The target was a heavy-metal resistance protein from Maribacter: MLERKLLLLFFVFATPFLRAQDDCILGVGITPDSTLVEIFQLNEEQTEKVRNWSAELKYRNELLNNQADNLLKRHPQNSPGELGVLAEKYKVISDSMEIVQRLVDIRTLKVFNEKQYELYLNLCEKAYRQPYRVVPTNYRDSIPDK

The starting design was a 70-residue minibinder: DVILEVLLIKAEILEAIEEDDDERAEELIREARREIERVPGSHARLRRELEEALAALIERFRRKRRRRRQ

Structure prediction before any mutation:
Amino acid sequence: MLERKLLLLFFVFATPFLRAQDDCILGVGITPDSTLVEIFQLNEEQTEKVRNWSAELKYRNELLNNQADNLLKRHPQNSPGELGVLAEKYKVISDSMEIVQRLVDIRTLKVFNEKQYELYLNLCEKAYRQPYRVVPTNYRDSIPDK
Amino acid sequence: DVILEVLLIKAEILEAIEEDDDERAEELIREARREIERVPGSHARLRRELEEALAALIERFRRKRRRRRQ
Repeated sequence: MLERKLLLLFFVFATPFLRAQDDCILGVGITPDSTLVEIFQLNEEQTEKVRNWSAELKYRNELLNNQADNLLKRHPQNSPGELGVLAEKYKVISDSMEIVQRLVDIRTLKVFNEKQYELYLNLCEKAYRQPYRVVPTNYRDSIPDK
Repeated sequence: DVILEVLLIKAEILEAIEEDDDERAEELIREARREIERVPGSHARLRRELEEALAALIERFRRKRRRRRQ
């Protein structure tokens, strides 16, 4: 057994697996709306929904970015302890933006038809990205629709 | 997130400066520069602000090192 090579392979493969593959984001609100419309051939109803959700996300992200800007400008940064507290507060804002982006992208995928969603999955595969899996409208309560 | 990474590296730079660990401070400063270079060109204002903050920290490091070696 080539123990040196085996250790290198384990370290390389383990590291990517531990750091989950990048999500296959649509980027509603970041990707131009027209690009999404053209790639996925959105119909008129889908296009209107995407444009509305894109506008909402842009507005919310502007508010969160303003909060981050104020935090970075006003929070003390003169010691490692102060920087640690600042980083924690900034992470809350950053995580909020990531969560909202994911939720809006998933909402958008839920209005795709079968051909559009298959295209999304194929694009994610070619990009080596982890696709969002669209679940039935029976949300967390789940599988028995009662 | 580049901003979060720069904040954490800045904290480490301050620690290295206080400990008079010049070699570690220099390495961390280089790491901070590499992280700031990852800021997209569409965010040029943010990148400039981060560069200015790092420059202030570098000057603080150089002054303390200079006074210690006199």

Every structure and binding effect described here was predicted by a model, and none was measured.

The first mutant was K10I+R45Q. In the starting design, our initial reference, K10 on helix 1 hydrogen-bonded to target Q77 and lay against target L83, while R45 on helix 3 had no steady partner. With these swaps, the binder was predicted to hold the target about as firmly. I10 kept L83 but gave up the hydrogen bond, and Q45 met target D69. Small gains and losses may have cancelled, and the reference stayed.

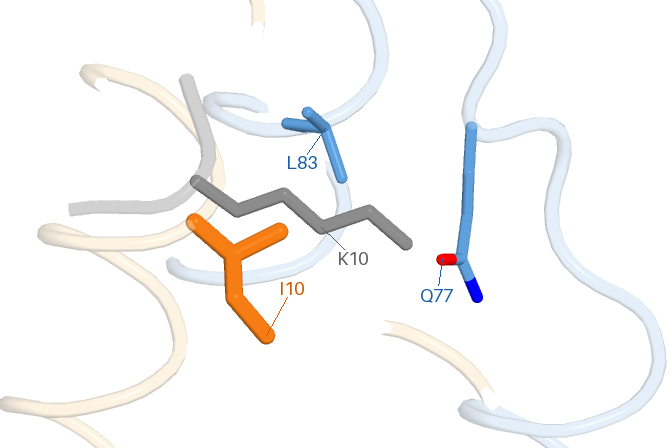
K10I beside target Q77 and L83, with the old side chain gray, the new one orange and target residues blue. Here and below, any dashes link polar atoms that lie close in one sampled model; the text follows the consensus of the predictions, so the two can differ.

Next came I3F, at a helix 1 isoleucine that touched target L72 and Y90. The model reported impaired binding, and the swap was dropped. The binder could not be placed reliably, so we can only suspect that the rigid ring fitted poorly beside Y90.

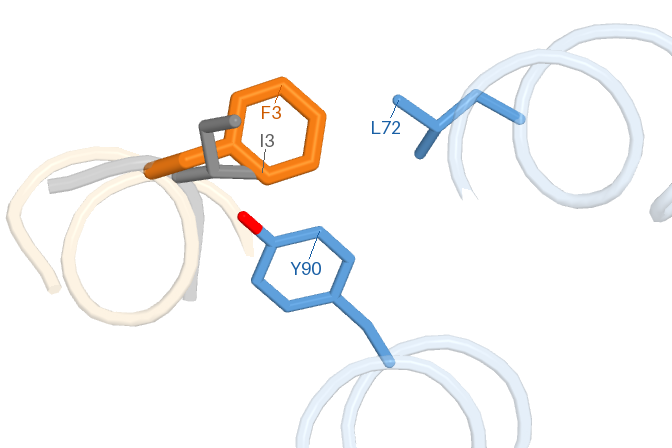
I3F beside target L72 and Y90.

E49R reversed the charge of a helix 3 residue that had no lasting target contact. This variant probably bound far more strongly, by the model's account, and it became the reference. R49 formed a salt bridge with target D69 and lay along target L72 and K73, despite the lysine's like charge. Binder R45 also gained a hydrogen bond to target N66, and binder L46 reached target A68 and D69. Offering D69 a positive partner likely helped seat helix 3.

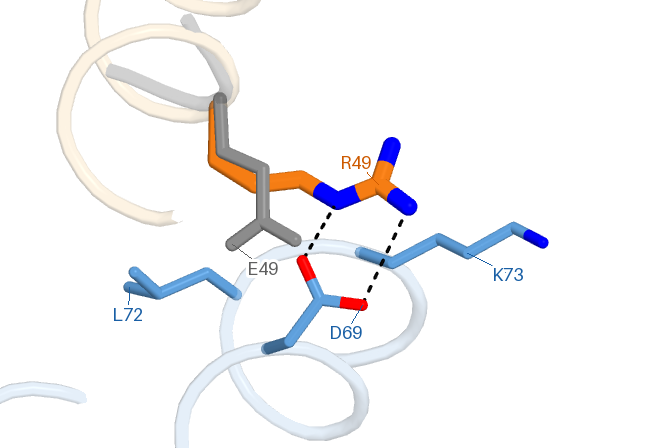
E49R with target D69, L72 and K73, the old binder laid onto the new pose.

Then came L7V+K10Y+L14R+A53L. Binder L7 had touched target L72, L86 and A87; K10, target Q77 and L83; and L14, target S79, P80 and L83. Binder A53 only grazed Q77. The computed affinity was far lower than that of the reference, which stood. No dependable complex emerged. Reshaping so much of helix 1 may have spoiled its largely nonpolar fit, but no single swap could be blamed.

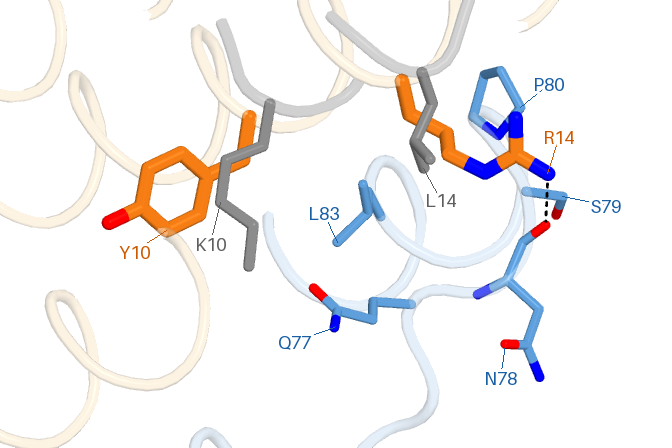
L14R and K10Y with target Q77, N78, S79, P80 and L83.

A11L+R49E changed an alanine lying against target P80 and L83, along with the arginine paired with target D69. After these swaps, the binder showed a large predicted loss in affinity, and neither was kept. The model found no convincing arrangement. Glutamate could not replace the salt bridge to an aspartate, and the bulkier leucine may have added to the cost.

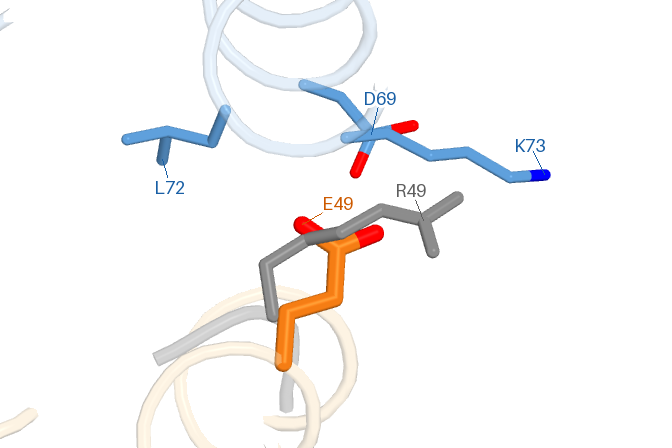
R49E beside target D69, L72 and K73.

L7I moved the branch point of a side chain touching target L72, L86 and A87. Here is what that did in the model: it raised affinity, giving a new reference. I7 kept those partners and added target L83 and Y90, while binder L8 reached A87. Since leucine and isoleucine are the same size, the gain probably came from a shape better matched to this hydrophobic patch.

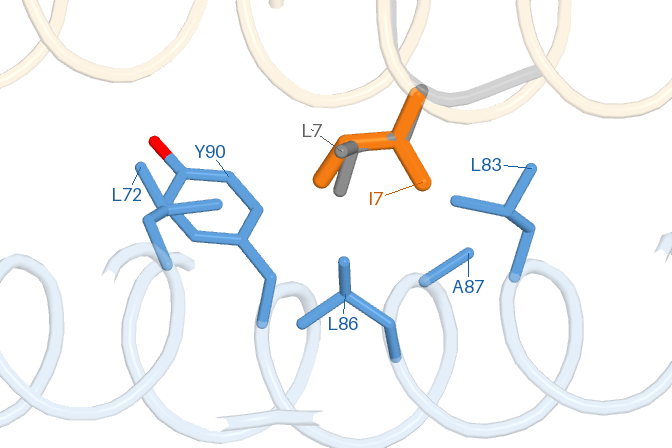
L7I among target L72, L83, L86, A87 and Y90.

I7V+R49V shortened both the isoleucine in that patch and the arginine reaching target D69. With this pair, the binder was expected to hold the target far less firmly, so the reference remained. There was no trustworthy structure to inspect. Valine would fill less space at position 7 and offer no charge at 49, plausibly loosening both helices' grip at once.

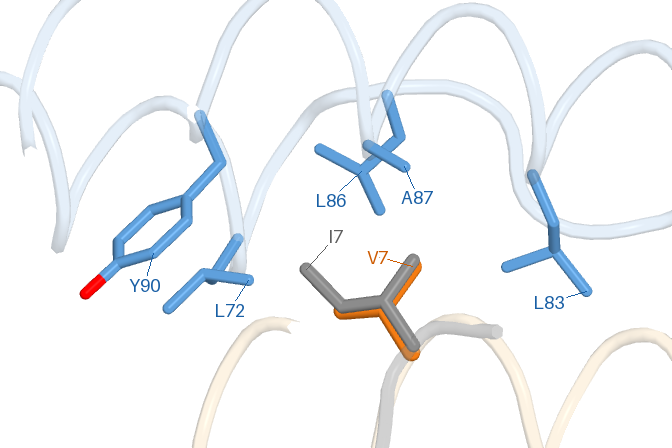
I7V among target L72, L83, L86, A87 and Y90.

In L4I+S42R, the old leucine had rested against target A87 and Y90, and the serine, in a binder loop, had no regular partner. The model indicated improved binding, and both swaps entered the reference. I4 touched target Y90 and K91, and R42 reached target I30, although binder D1 lost its hydrogen bond to Y90 and binder I7 lost target L72 and Y90. The new loop contact may have helped, but neither swap was tested alone.

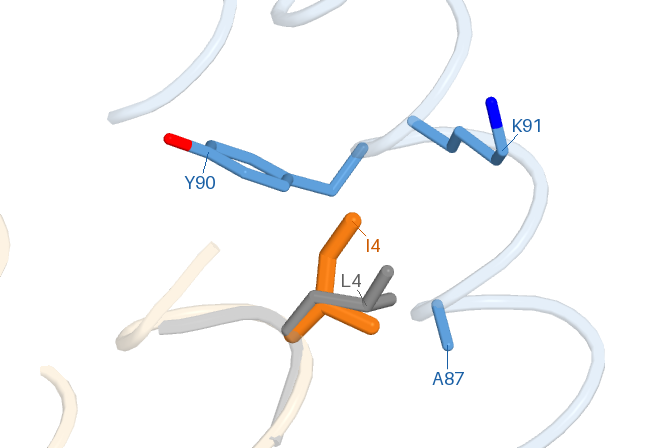
L4I beside target A87, Y90 and K91.

A44E+L46Q+R49L+A53L lay entirely in helix 3. A44 had no steady contact, L46 touched target A68, D69 and L72, R49 bridged to D69, and A53 brushed target Q77. The prediction was that this variant bound less strongly, and it was set aside. Q46 hydrogen-bonded to target N65 and D69, while E44 and L53 contributed little contact. L49 preserved packing without the salt bridge, and binder H43 lost its hydrogen bond to N65. Those losses probably outweighed the new bonds.

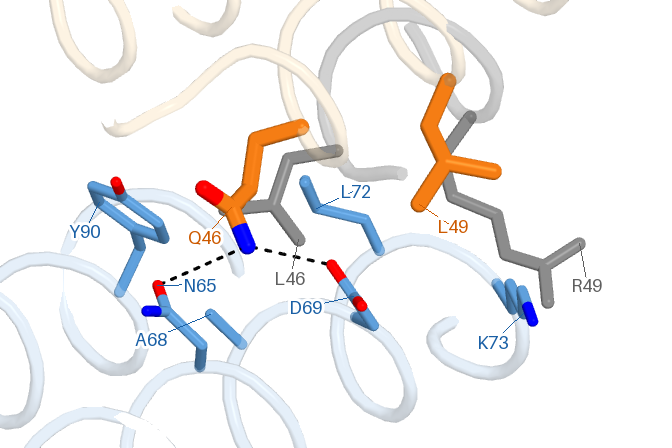
L46Q and R49L with target N65, A68, D69, L72, K73 and Y90.

I3W+R60S replaced an isoleucine touching target Y90 and a helix 3 arginine hydrogen-bonded to the backbone of target N78. Its modelled affinity appeared far lower than the reference's, and it went no further. The binding geometry was left uncertain. Serine was probably too short for the backbone bond, and tryptophan may have shared phenylalanine's difficulty at position 3.

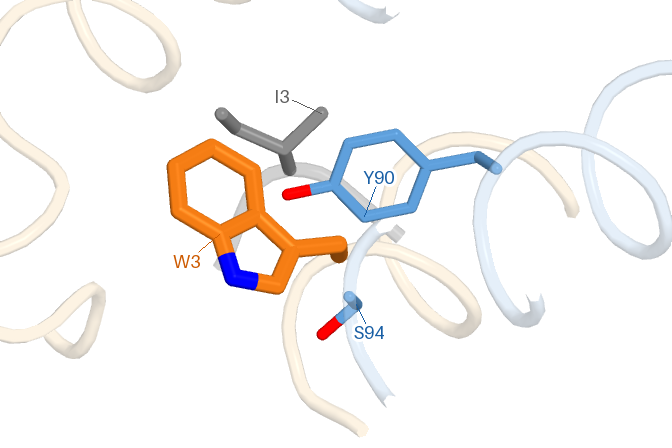
I3W beside target Y90 and S94.

L57V trimmed a helix 3 leucine with no persistent target contact. After the swap, predicted affinity was roughly level with the reference, which was retained. Valine did not engage the target either, suggesting that this position mattered little to the interface.

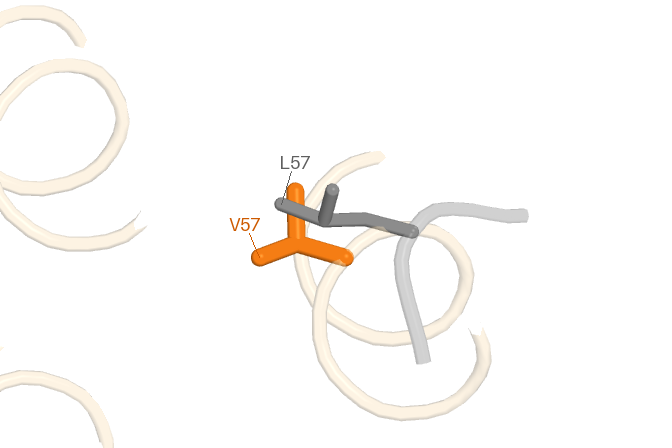
L57V, with no target residue close enough to draw.

I3P put proline near the start of helix 1, where isoleucine touched target Y90. Its effect was to lower the computed affinity, and isoleucine stayed. P3 still met Y90, but farther away binder H43 lost its hydrogen bond to target N65, R45 its salt bridge to target E62, and L46 its contact with target A68. Proline's constrained ring may have shifted how the whole binder sat.

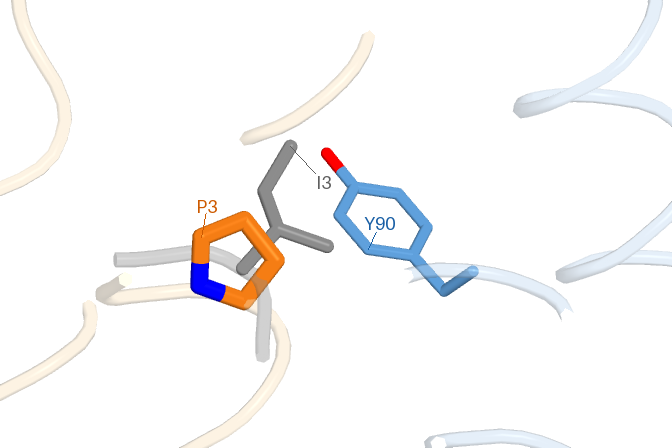
I3P beside target Y90.

The next mutant was E5D+H43F+L46Q+A53S. E5 had no stable partner, loop residue H43 hydrogen-bonded to target N65, L46 lay against target A68, D69 and L72, and A53 skimmed target Q77. With these swaps, the modelled binder held the target more firmly, and it became the reference. F43 settled against target M97, while Q46 took over the bonding to N65 and touched target A68, L72 and Y90. Contacts at D5 and S53 were unchanged. Pairing a nonpolar ring with methionine while keeping N65 satisfied was a plausible benefit, though no swap was isolated.

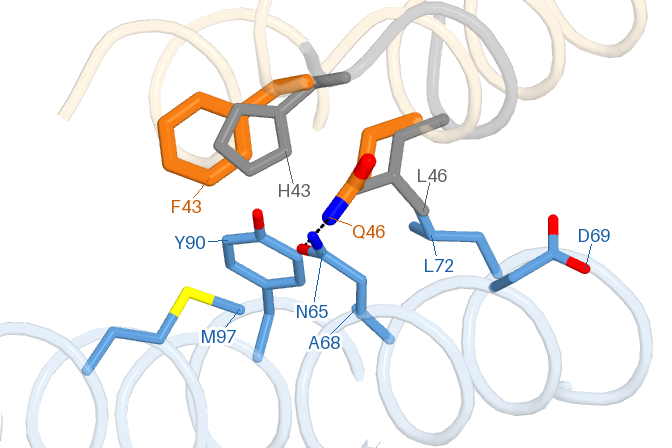
L46Q and H43F with target N65, A68, D69, L72, Y90 and M97.

L14S put a small polar residue where leucine had met S79 and P80 in a target loop. The model returned essentially unaltered binding, and the reference kept its leucine. S14 still touched P80, which lost binder A11 and E15 but gained binder E18. A large hydrophobic side chain seemed dispensable here.

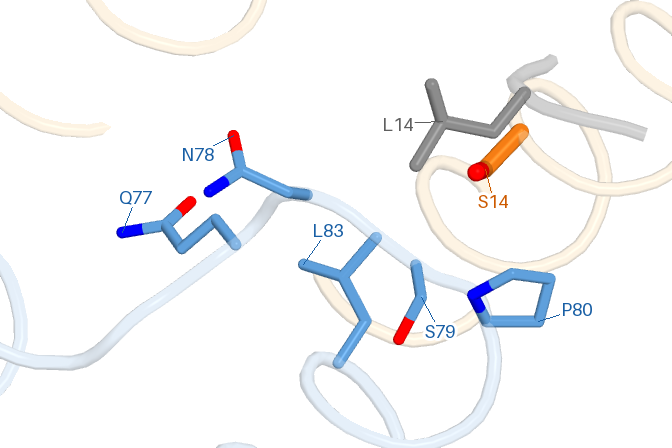
L14S with target Q77, N78, S79, P80 and L83.

L14F+F43Y+R45Q+R49Q changed that same leucine, the ring against target M97, and two arginines. R45 had paired with target E62 and hydrogen-bonded to target N66, and R49 had paired with target D69. This variant was predicted to bind less strongly and was discarded. F14 spread over the target loop, Y43 touched target N65 and M97, and both glutamines remained in contact, but the salt bridges were gone. Losing positive charge opposite the acidic residues was the likeliest cause.

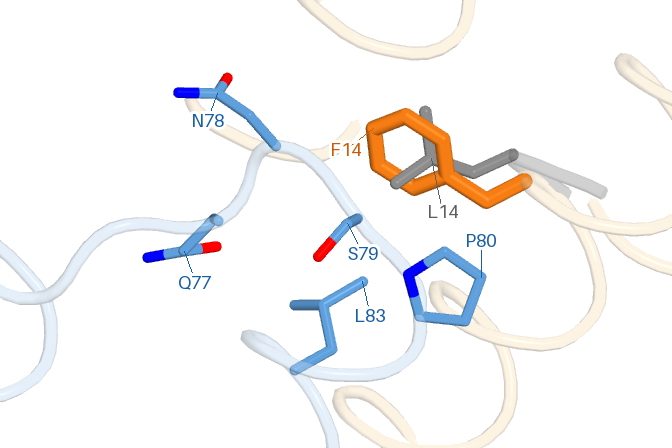
L14F with target Q77, N78, S79, P80 and L83.

I4E introduced an acid where isoleucine had touched target Y90 and K91. The computed affinity seemed about the same as the reference's, and the swap was not adopted. E4 touched K91 without forming a salt bridge and let go of Y90, while binder I7 regained target L72, perhaps in compensation.

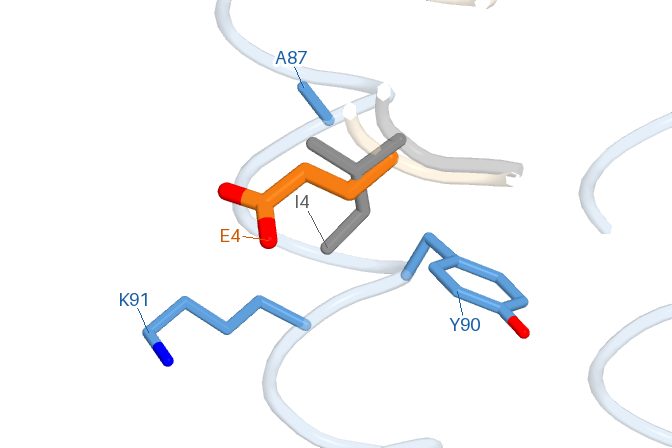
I4E beside target A87, Y90 and K91.

In D1E+L14F, the old aspartate had hydrogen-bonded to target S94, and the leucine had met target S79 and P80. Afterward, the binder showed near parity in predicted affinity, leaving the reference in place. E1 traded the hydrogen bond for contact with target Y90, and F14 added target N78. Either both positions were tolerant or their effects offset each other.

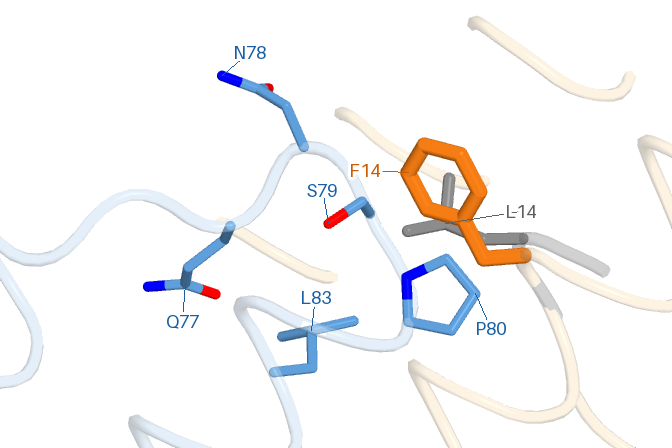
L14F near target Q77, N78, S79, P80 and L83.

I7W placed the largest side chain where isoleucine nestled among target L83, L86, A87 and Y90. In the model, this lowered affinity sharply, and the swap was rejected. No reliable placement was found, probably because the indole ring was too large for a space that suited isoleucine.

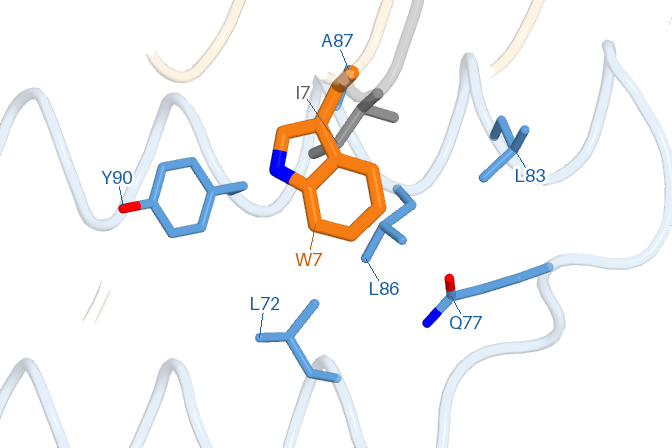
I7W among target L72, Q77, L83, L86, A87 and Y90.

A11L+S53Y enlarged an alanine facing target P80 and L83 and a serine just within reach of target Q77. With these swaps, the binder was predicted to hold the target less firmly, and the reference stood. L11 kept both partners, and Y53 touched Q77 and hydrogen-bonded to the backbone of target K73. The contacts did not clearly explain the loss, though binder D1 now sat near the like charge of target E98, and leucine may have crowded position 11.

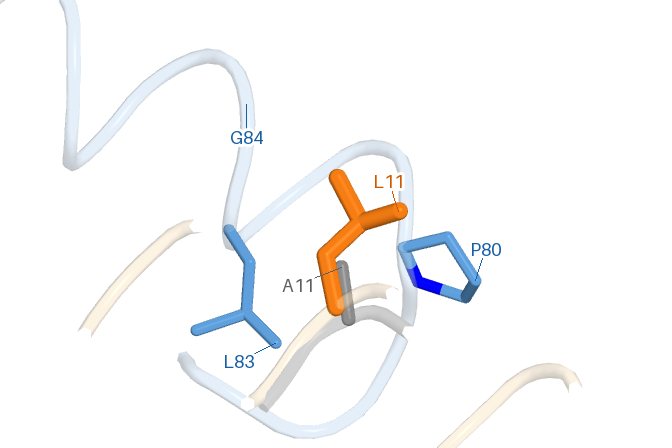
A11L beside target P80, L83 and G84.

The best design overall carried L4I+E5D+L7I+S42R+H43F+L46Q+E49R+A53S. It had a confidently modelled interface and was predicted to bind far better than the starting design.

Its sequence was: DVIIDVILIKAEILEAIEEDDDERAEELIREARREIERVPGRFARQRRRLEESLAALIERFRRKRRRRRQ

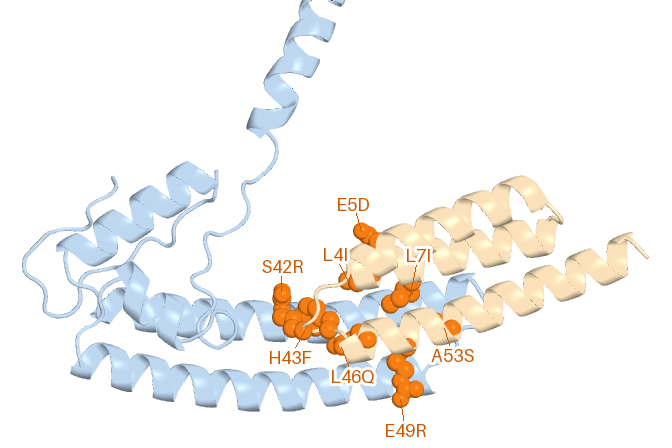
The final complex, with the target pale blue, the binder pale orange and side chains that differ from the start as orange spheres.

So what did this target want? The predictions most clearly favored arginine at binder position 49, long enough to lie along target L72 and charged to pair with target D69, and isoleucine at 7, fitted against target L83, L86, A87 and Y90. With support only from combined swaps, they also favored arginine at 45 opposite target E62, glutamine at 46 for target N65, phenylalanine at 43 against target M97, and arginine at 42 near target I30. On helix 1, they preferred isoleucine at 3 and probably a small residue at 11, while binder positions 4 and 14, like 57 on helix 3, allowed some variety.

The predictions disfavored aromatic rings or proline at 3, tryptophan at 7, and every combination that put valine at 7 or removed the arginine at 49. Extra contacts elsewhere never made up for losing that arginine.